# Tuning a minibinder against a Devosia DUF6950 protein

The target, a DUF6950 domain-containing protein from Devosia, possibly a single domain of it: MPWPPAIPARVPGWERAFVAVMTEQLALPFGWSPDAHCLGTPALLCVGMTGVDPMHGFKRHSTEAAAWKQLFKLGFSDVEGALQAVFPEISPLLARRGDCGILDQEVEGRPSIATFVIMGSQAVGRSPRGPVYVPVGALRRCFAIGAP

The starting minibinder, 91 residues long: MKLTKEQRGILEELKDLVAEFFEERAKTGSNSISLKSLVAFMLEKGFKKVSEEDAETVGEYAKELSEELDDDDLYVVANTLKNAKKYGLVA

Predicted complex (target, then binder):
């Protein structure tokens, strides 16, 4: 199956799906899940808001390591490259509720990339200590979920 | 394609480090995995930086071998070496 799939415009009523996905995701314990593969919450939002699974056709793995090896095998280096391949990049100034973005962080002395979901003027990311909120303008890159 | 003894040593050390990295991440419940963090791990473990020529040669060999053996760790080694200069593995 060709990847990435074409992502259509958000469906009517996407706001309800956005709320449902985010309510569930923010209530879950921090961690990786097979349903989101390596894209995380943005993948689940894409399914809910557009009806298209951006990871459709990918083998689902029981471990995060296996999922990441699959993406490395395809030539990606990190979640940033994967997001860029699937979703169009947009200015943080144009990003809207339901879009996503990234911010660099360090975990246990090693570089990492945190994924955030845009709620409005702030974006939320998941962390071991619970949800983290940042202004959208703090995100290094933003990506649109759903075609214009 | 043939590797020198030194180049074969590079390949085998990198494959072992890739396996160790993922085993360690499985134990810690890693948040986000990247080739940059993998290279940081390799350097932390004392992996000696390689020449650009060795990165290209070993990387190309690893890619061909990974396809022949269907070995995901070798694919990771190949992709790491393709990005070796970008992530600081080249001396």
């Amino acid at each position: 199956m060709p990847w990435p799939p074409a992502i259509p415009a958000r469906v009517p009523g996407w706001e309800r799906a956005f709320v449902a996905v985010m309510t569930e995701q923010l209530a879950l314990p921090f961690g990786w899940s097979p349903d989101a593969h390596c894209l995380g919450t943005p993948a689940l939002l894409c399914v809910g808001m557009t009806g298209v699974d951006p990871m459709h056709g990918f083998k689902r793995h029981s471990t995060e390591a296996a999922a990441w090896k699959q993406l490395f095998k395809l030539g990606f280096s990190d979640v940033e490259g994967a997001l860029q391949a699937v979703f169009p990049e947009i200015s943080p100034l144009l990003a809207r509720r339901g879009d996503c973005g990234i911010l660099d962080q360090e975990v246990e002395g090693r570089p990492s990339i945190a994924t955030f979901v845009i709620m409005g003027s702030q974006a939320v990311g998941r962390s071991p200590r619970g949800p983290v909120y940042v202004p959208v303008g703090a995100l290094r890159r933003c990506f649109a979920i759903g075609a214009p | 394609m043939k590797l020198t003894k030194e180049q074969r040593g590079i390949l085998e050390e990198l494959k072992d480090l890739v396996a160790e990295f993922f085993e360690e991440r499985a134990k810690t419940g890693s948040n986000s995995i990247s080739l940059k963090s993998l290279v940081a791990f390799m350097l932390e473990k004392g992996f000696k930086k390689v020449s650009e020529e060795d990165a290209e040669t070993v990387g190309e060999y690893a890619k061909e071998l990974s396809e022949e053996l269907d070995d995901d760790d070798l694919y990771v080694v190949a992709n790491t070496l393709k990005n070796a200069k970008k992530y600081g593995l080249v001396a």

The site spans a target helix bearing Trp68, Lys69, Phe72 and Lys73, the following loop around Ser77, and a strand from Arg110 to Ile113. Every structure and binding effect described here is a computational prediction, not a measurement.

## 1. Ile33Arg + Phe41Gln

Binder loop residue Ile33 rests against target Glu64, Trp68 and Phe72, while Phe41 in binder helix 2 grazes target Arg110. What happens when both become polar?

The pair is predicted to weaken binding and is dropped. No reliable pose emerges. Arginine may suit the aromatic surroundings poorly, but its effect is not isolated.

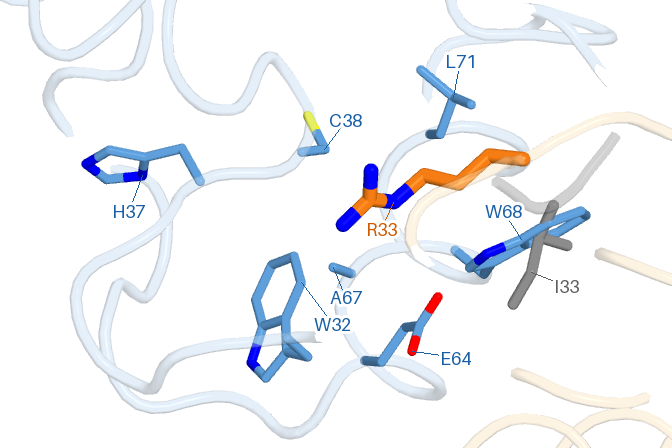
Ile33Arg, with the old side chain gray, the new one orange, and target residues including Glu64, Trp68 and Leu71 blue. Each close-up shows one of several predicted models, with close polar atoms joined by dashes; a bond that most other predictions lack is treated as absent in the text.

## 2. Phe41Tyr + Asn79Phe

Asn79 in binder helix 4 hydrogen-bonds to the backbone of target Phe72, and binder Phe41 brushes target Arg110. How does the design fare with a ring at 79 and a hydroxyl at 41?

It outperforms the start in silico, and both changes are kept. Binder Phe79 lies against target Phe72, Gly75, Phe76 and Ser77, and binder Tyr41 settles onto target Arg110. Broader nonpolar packing plausibly outweighs the lost hydrogen bond, though either change could be responsible.

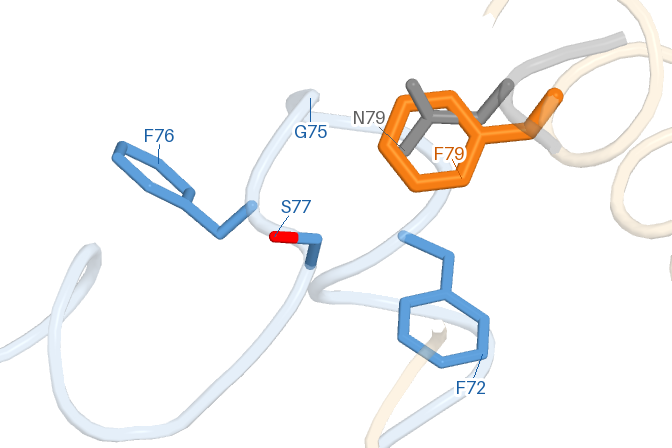
Asn79Phe with target Phe72, Gly75, Phe76 and Ser77.

## 3. Lys36Gln

Lys36 in binder helix 2 leans on target Pro111. Does its charge matter?

Predicted binding is about the same, so lysine stays. Glutamine touches the same proline, suggesting that this contact needs no charge.

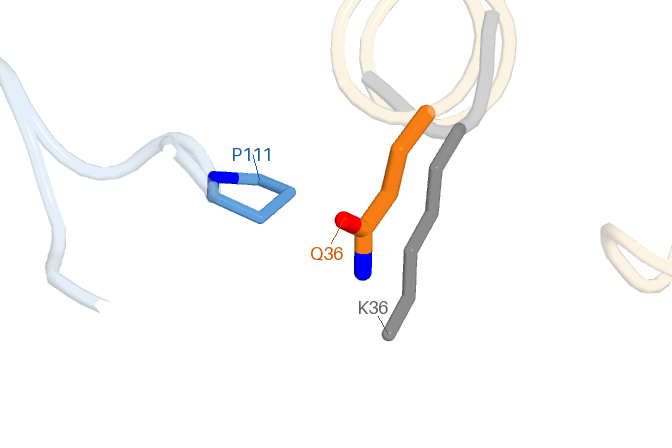
Lys36Gln with target Pro111.

## 4. Glu44Lys

Glu44 in binder helix 2 forms a salt bridge with target Arg110. What does reversing its charge do?

Expected affinity hardly moves, and glutamate is retained. Lysine finds no lasting partner on the target, so the bridge appears to contribute little here.

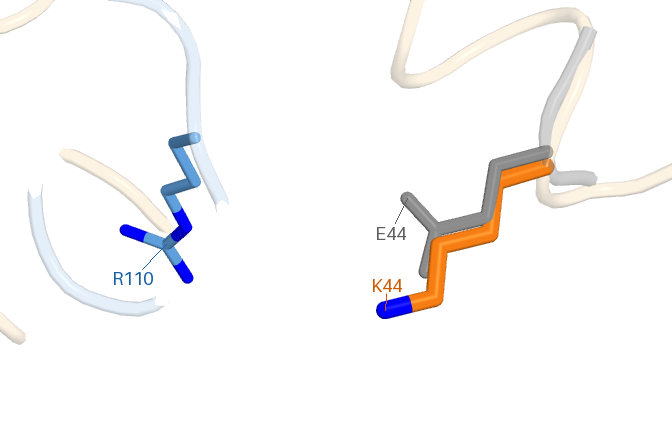
Glu44Lys with target Arg110.

## 5. Tyr41Gln

Binder Tyr41 lies against target Arg110. Can glutamine stand in for the ring?

The variant roughly matches the best design so far in silico, and tyrosine stays. Glutamine only skims the arginine, implying that the ring is dispensable and that binder Phe79 probably drove the gain in variant 2.

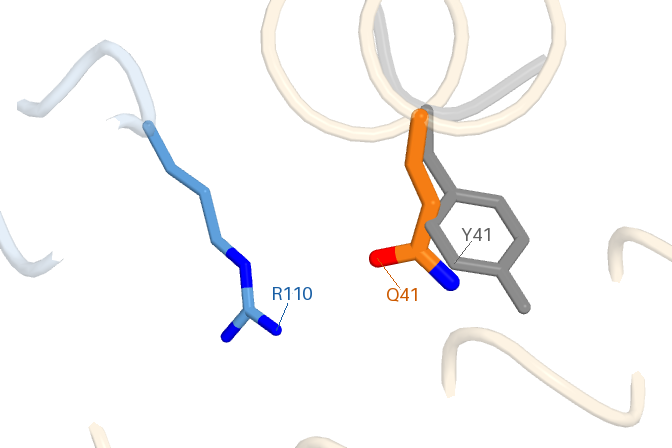
Tyr41Gln with target Arg110.

## 6. Ile33Thr + Ser34Leu

In the binder loop, Ile33 contacts target Glu64 and Trp68, and Ser34 meets target Asp78. What if the nonpolar and polar positions trade character?

This is predicted to destabilize the complex severely, and neither change is kept. The binder can no longer be placed with confidence. Threonine may offer too little nonpolar surface, or leucine may sit badly beside a carboxylate.

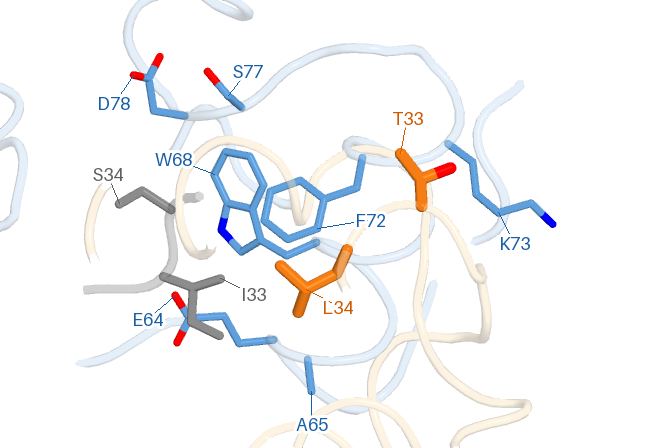
Ile33Thr + Ser34Leu laid onto the earlier pose, with target residues including Glu64, Trp68 and Asp78.

## 7. Lys63Glu + Val76Ile

Lys63 in binder helix 3 has no consistent target contact, while Val76 in binder helix 4 touches target Phe72. What follows from a charge reversal and one extra carbon?

Together they are predicted to boost binding greatly, and both carry forward. Binder Ile76 reaches target Ala65, Trp68 and Phe72. The pose shifts, bringing binder Phe21 and Phe22 onto target Trp68 and separating binder Arg25 from the similarly charged target Arg110. A better-filled hydrophobic patch is the likely reason, although binder Glu63, still away from the interface, could act indirectly.

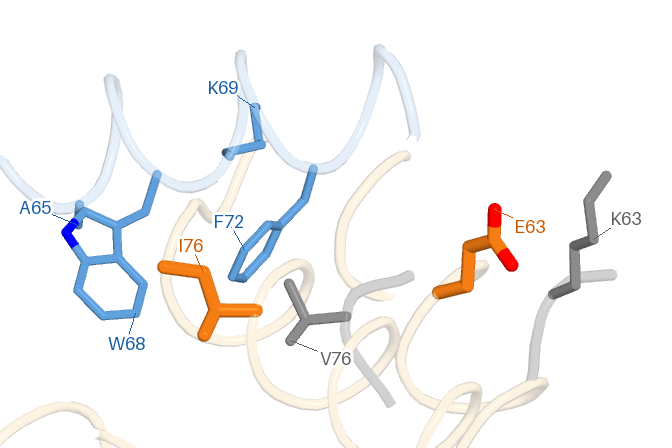
Lys63Glu + Val76Ile with target Ala65, Trp68, Lys69 and Phe72.

## 8. Ser34Asp

Binder Ser34 now makes only glancing contact with target Trp68, Ser77, Asp78 and Pro111. How does aspartate do in this loop?

It is expected to enhance affinity and is adopted. Binder Asp34 fits against target Asp78, Ser112 and Ile113 and hydrogen-bonds to the Ile113 backbone, while binder Ser30 gains contact with target Phe30. Anchoring the loop apparently outweighs repulsion between the aspartates.

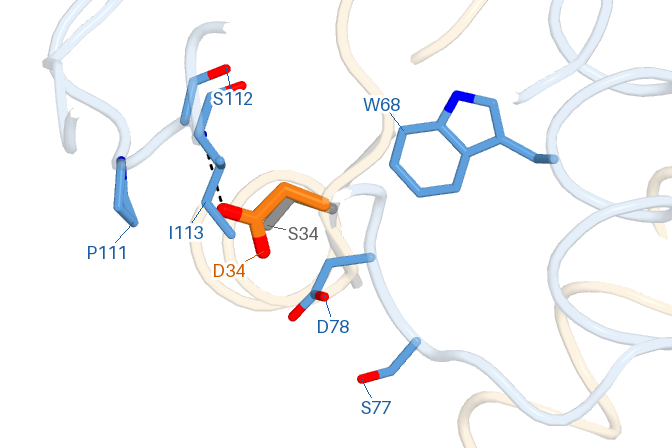
Ser34Asp with target residues including Asp78, Ser112 and Ile113.

## 9. Ser37Ile

Ser37 in binder helix 2 hydrogen-bonds to the backbone of target Pro111. What does a larger, nonpolar side chain bring?

Isoleucine is predicted to diminish binding sharply, so serine stays. The binder adopts a different pose, with its Ile37 making no steady target contact. Losing the hydroxyl, adding bulk, or both probably unsettle the earlier arrangement.

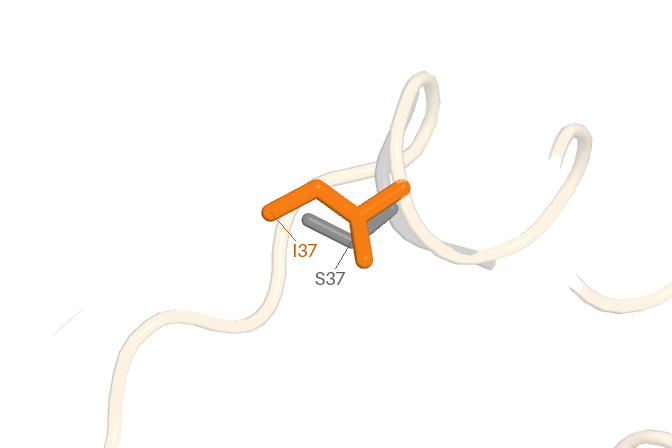
Ser37Ile, with the earlier binder laid onto the variant's pose.

## 10. Ala40Asn + Tyr75Trp

Ala40 in binder helix 2 touches target Arg110, and Tyr75 in binder helix 4 covers target Lys69, Phe72 and Lys73. What happens when both grow?

The variant underperforms the best design so far by a wide margin in silico and is discarded. Binder Asn40 contacts target Pro111 instead, and binder Trp75 keeps the lysines but loses target Phe72. Binder Asp34 also loses its hydrogen bond to the target backbone, so extra bulk at either position may disturb the loop's seating.

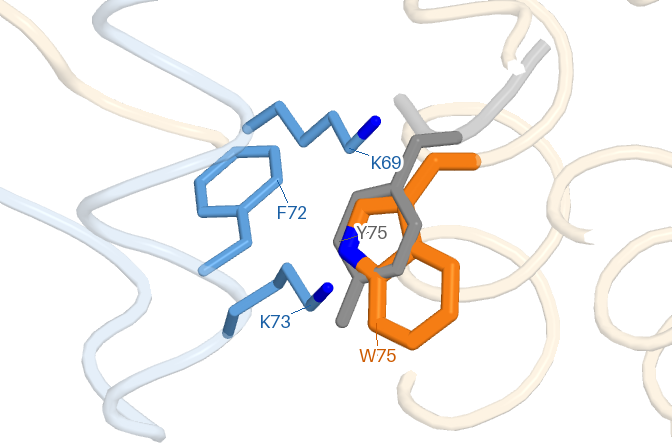
Tyr75Trp with target Lys69, Phe72 and Lys73.

## 11. Glu44Lys + Phe79Leu

Binder Glu44 pairs with target Arg110, while binder Phe79 spans target Phe72, Phe76 and Ser77. How do lysine and leucine compare?

They are expected to reduce affinity substantially and are left out. Binder Lys44 merely brushes target Glu108, and binder Leu79 retains only target Phe72. Because Glu44Lys alone is neutral in variant 4, the missing ring is the likelier cause, though that comparison predates the pose shift.

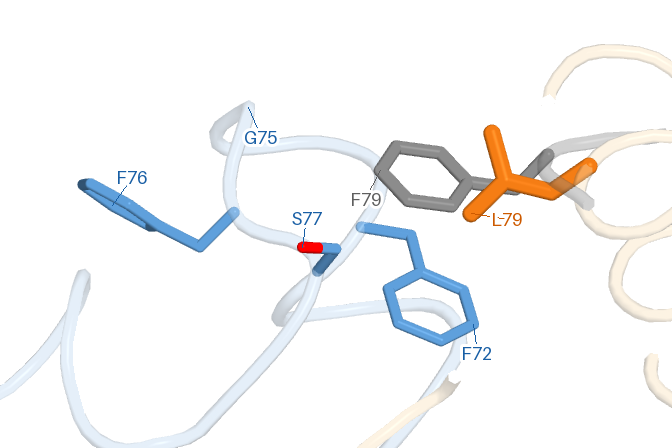
Phe79Leu with target Phe72, Gly75, Phe76 and Ser77.

## 12. Tyr41Ile

Binder Tyr41 still rests on target Arg110. What is the effect of a branched aliphatic residue?

The change is predicted to weaken binding and is not kept. Isoleucine maintains the arginine contact, but binder Ser30, Asp34 and Lys36 lose packing with target Phe30, Ser112 and Pro111, respectively. Since glutamine is tolerated in variant 5, isoleucine's shape or lack of polarity may matter more than the absent ring.

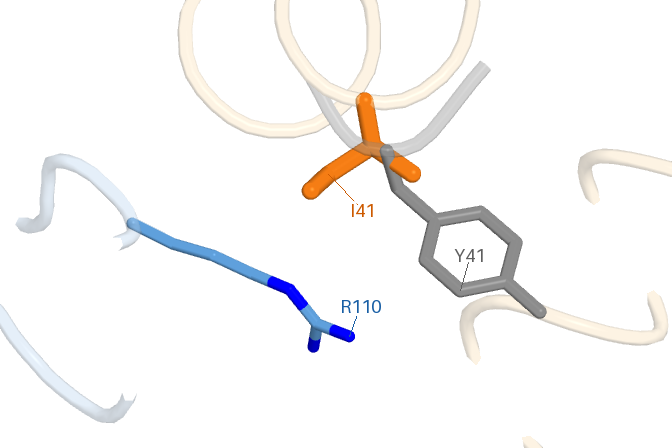
Tyr41Ile with target Arg110.

## 13. Ile33Tyr + Tyr41Phe

Binder Ile33 now nestles among target Cys38, Ala67, Trp68 and Leu71, with a backbone hydrogen bond to target Val79. Binder Tyr41 meets target Arg110. What comes of adding a ring at 33 and removing the hydroxyl at 41?

In silico, the pair underperforms and is set aside. Binder Phe41 keeps its contact, while binder Tyr33 keeps the backbone bond but loses target Cys38 and Ala67. Tyrosine may fit this pocket less well, although the changes cannot be separated.

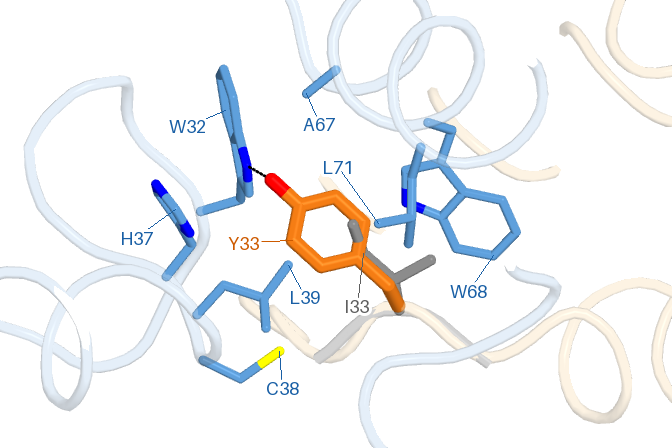
Ile33Tyr with target residues including Cys38, Ala67, Trp68 and Leu71.

## 14. Phe21Leu + Ile76Val

Phe21 in binder helix 1 contacts target Trp68, and binder Ile76 touches target Ala65, Trp68 and Phe72. What if both shrink?

Trimming them is predicted to destabilize the complex greatly, so neither change stays. Binder Leu21 only grazes target Arg110, and binder Val76 reaches just target Phe72. Both leave target Trp68, suggesting that covering it matters. Binder Glu63 is still present and does not prevent the loss.

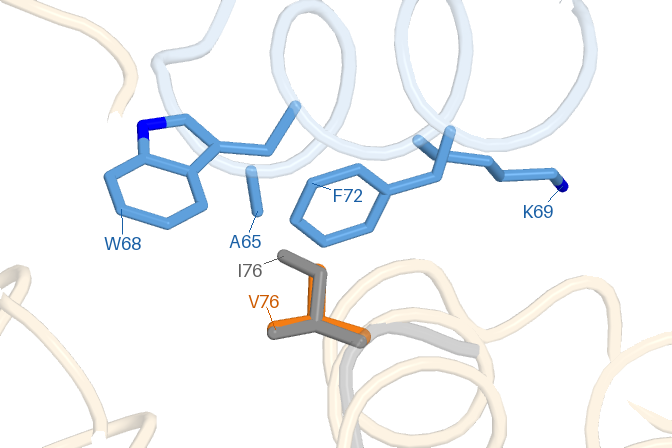
Ile76Val with target Ala65, Trp68, Lys69 and Phe72.

## 15. Thr28His

Thr28 in binder helix 1 sits against target Glu108. Does histidine make a difference?

Predicted binding is essentially unchanged, and threonine remains. Histidine lightly touches target Phe30 and Glu108. Binder Ser30 leaves target Phe30 and hydrogen-bonds to target Glu64, while binder Asn31 bonds to the backbone of target Arg126. These gains and losses may cancel.

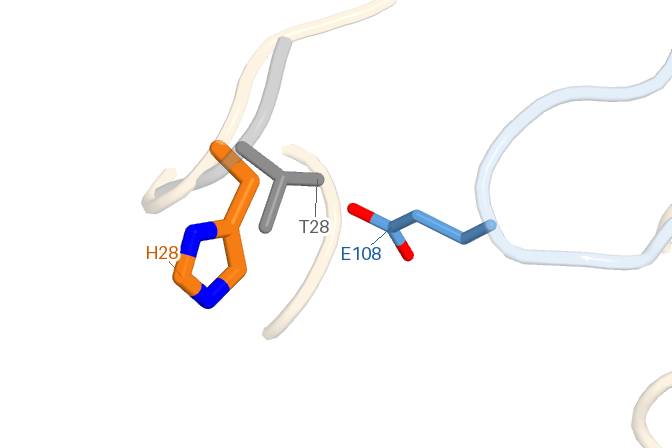
Thr28His with target Glu108.

## 16. Lys36Gln

Binder Lys36 still contacts target Pro111. Does glutamine behave differently now that the pose has shifted?

Again, expected affinity stays level, and lysine is retained. Glutamine preserves the proline contact. Binder Ser30 and Asp34 lose packing with target Phe30 and Ser112, so those contacts seem minor and are weak explanations for the loss in variant 12.

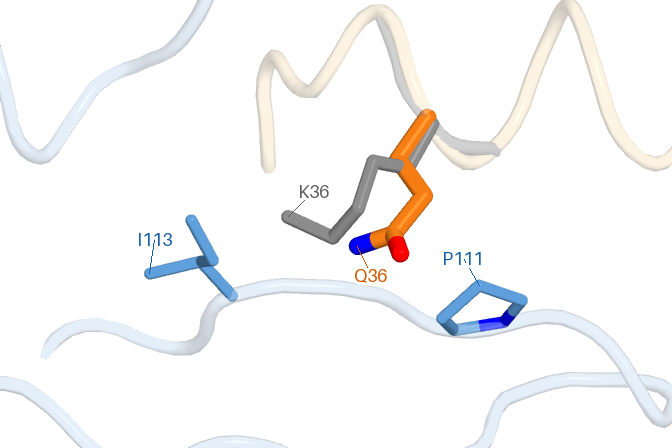
Lys36Gln with target Pro111 and Ile113.

## What this target wants

The best design overall is variant 8: MKLTKEQRGILEELKDLVAEFFEERAKTGSNSIDLKSLVAYMLEKGFKKVSEEDAETVGEYAEELSEELDDDDLYIVAFTLKNAKKYGLVA

It carries Ser34Asp + Phe41Tyr + Lys63Glu + Val76Ile + Asn79Phe, a combination predicted to strengthen binding greatly over the start, with a confidently modelled interface.

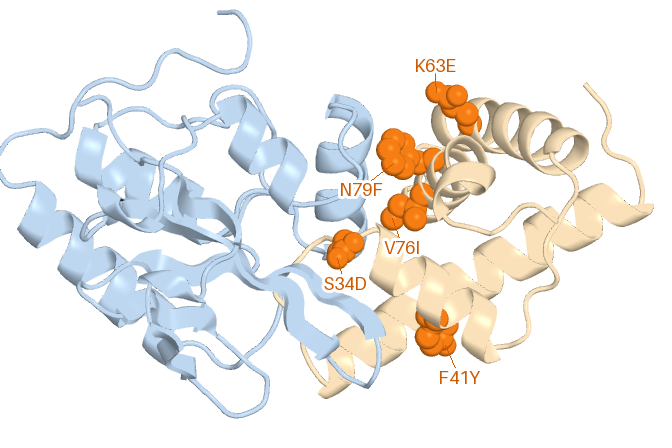
The final complex, with the target pale blue, the binder pale orange, and side chains that differ from the start as orange spheres.

The predictions favor close hydrophobic coverage of target Trp68, Phe72 and their neighbors, using isoleucine at binder positions 33 and 76 and phenylalanine at 21 and 79. Much of that evidence comes from paired changes. Single changes support short polar side chains, binder Asp34 and Ser37, that hydrogen-bond to the backbone of the target strand.

Charge appears less important at binder positions 36 and 44, while 28 accepts histidine and 41 accepts glutamine. The predictions disfavor isoleucine at binder positions 37 and 41, and they caution against polar replacements at 33, enlarging 40 and 75 together, and shrinking the side chains that cover the target's aromatic patch.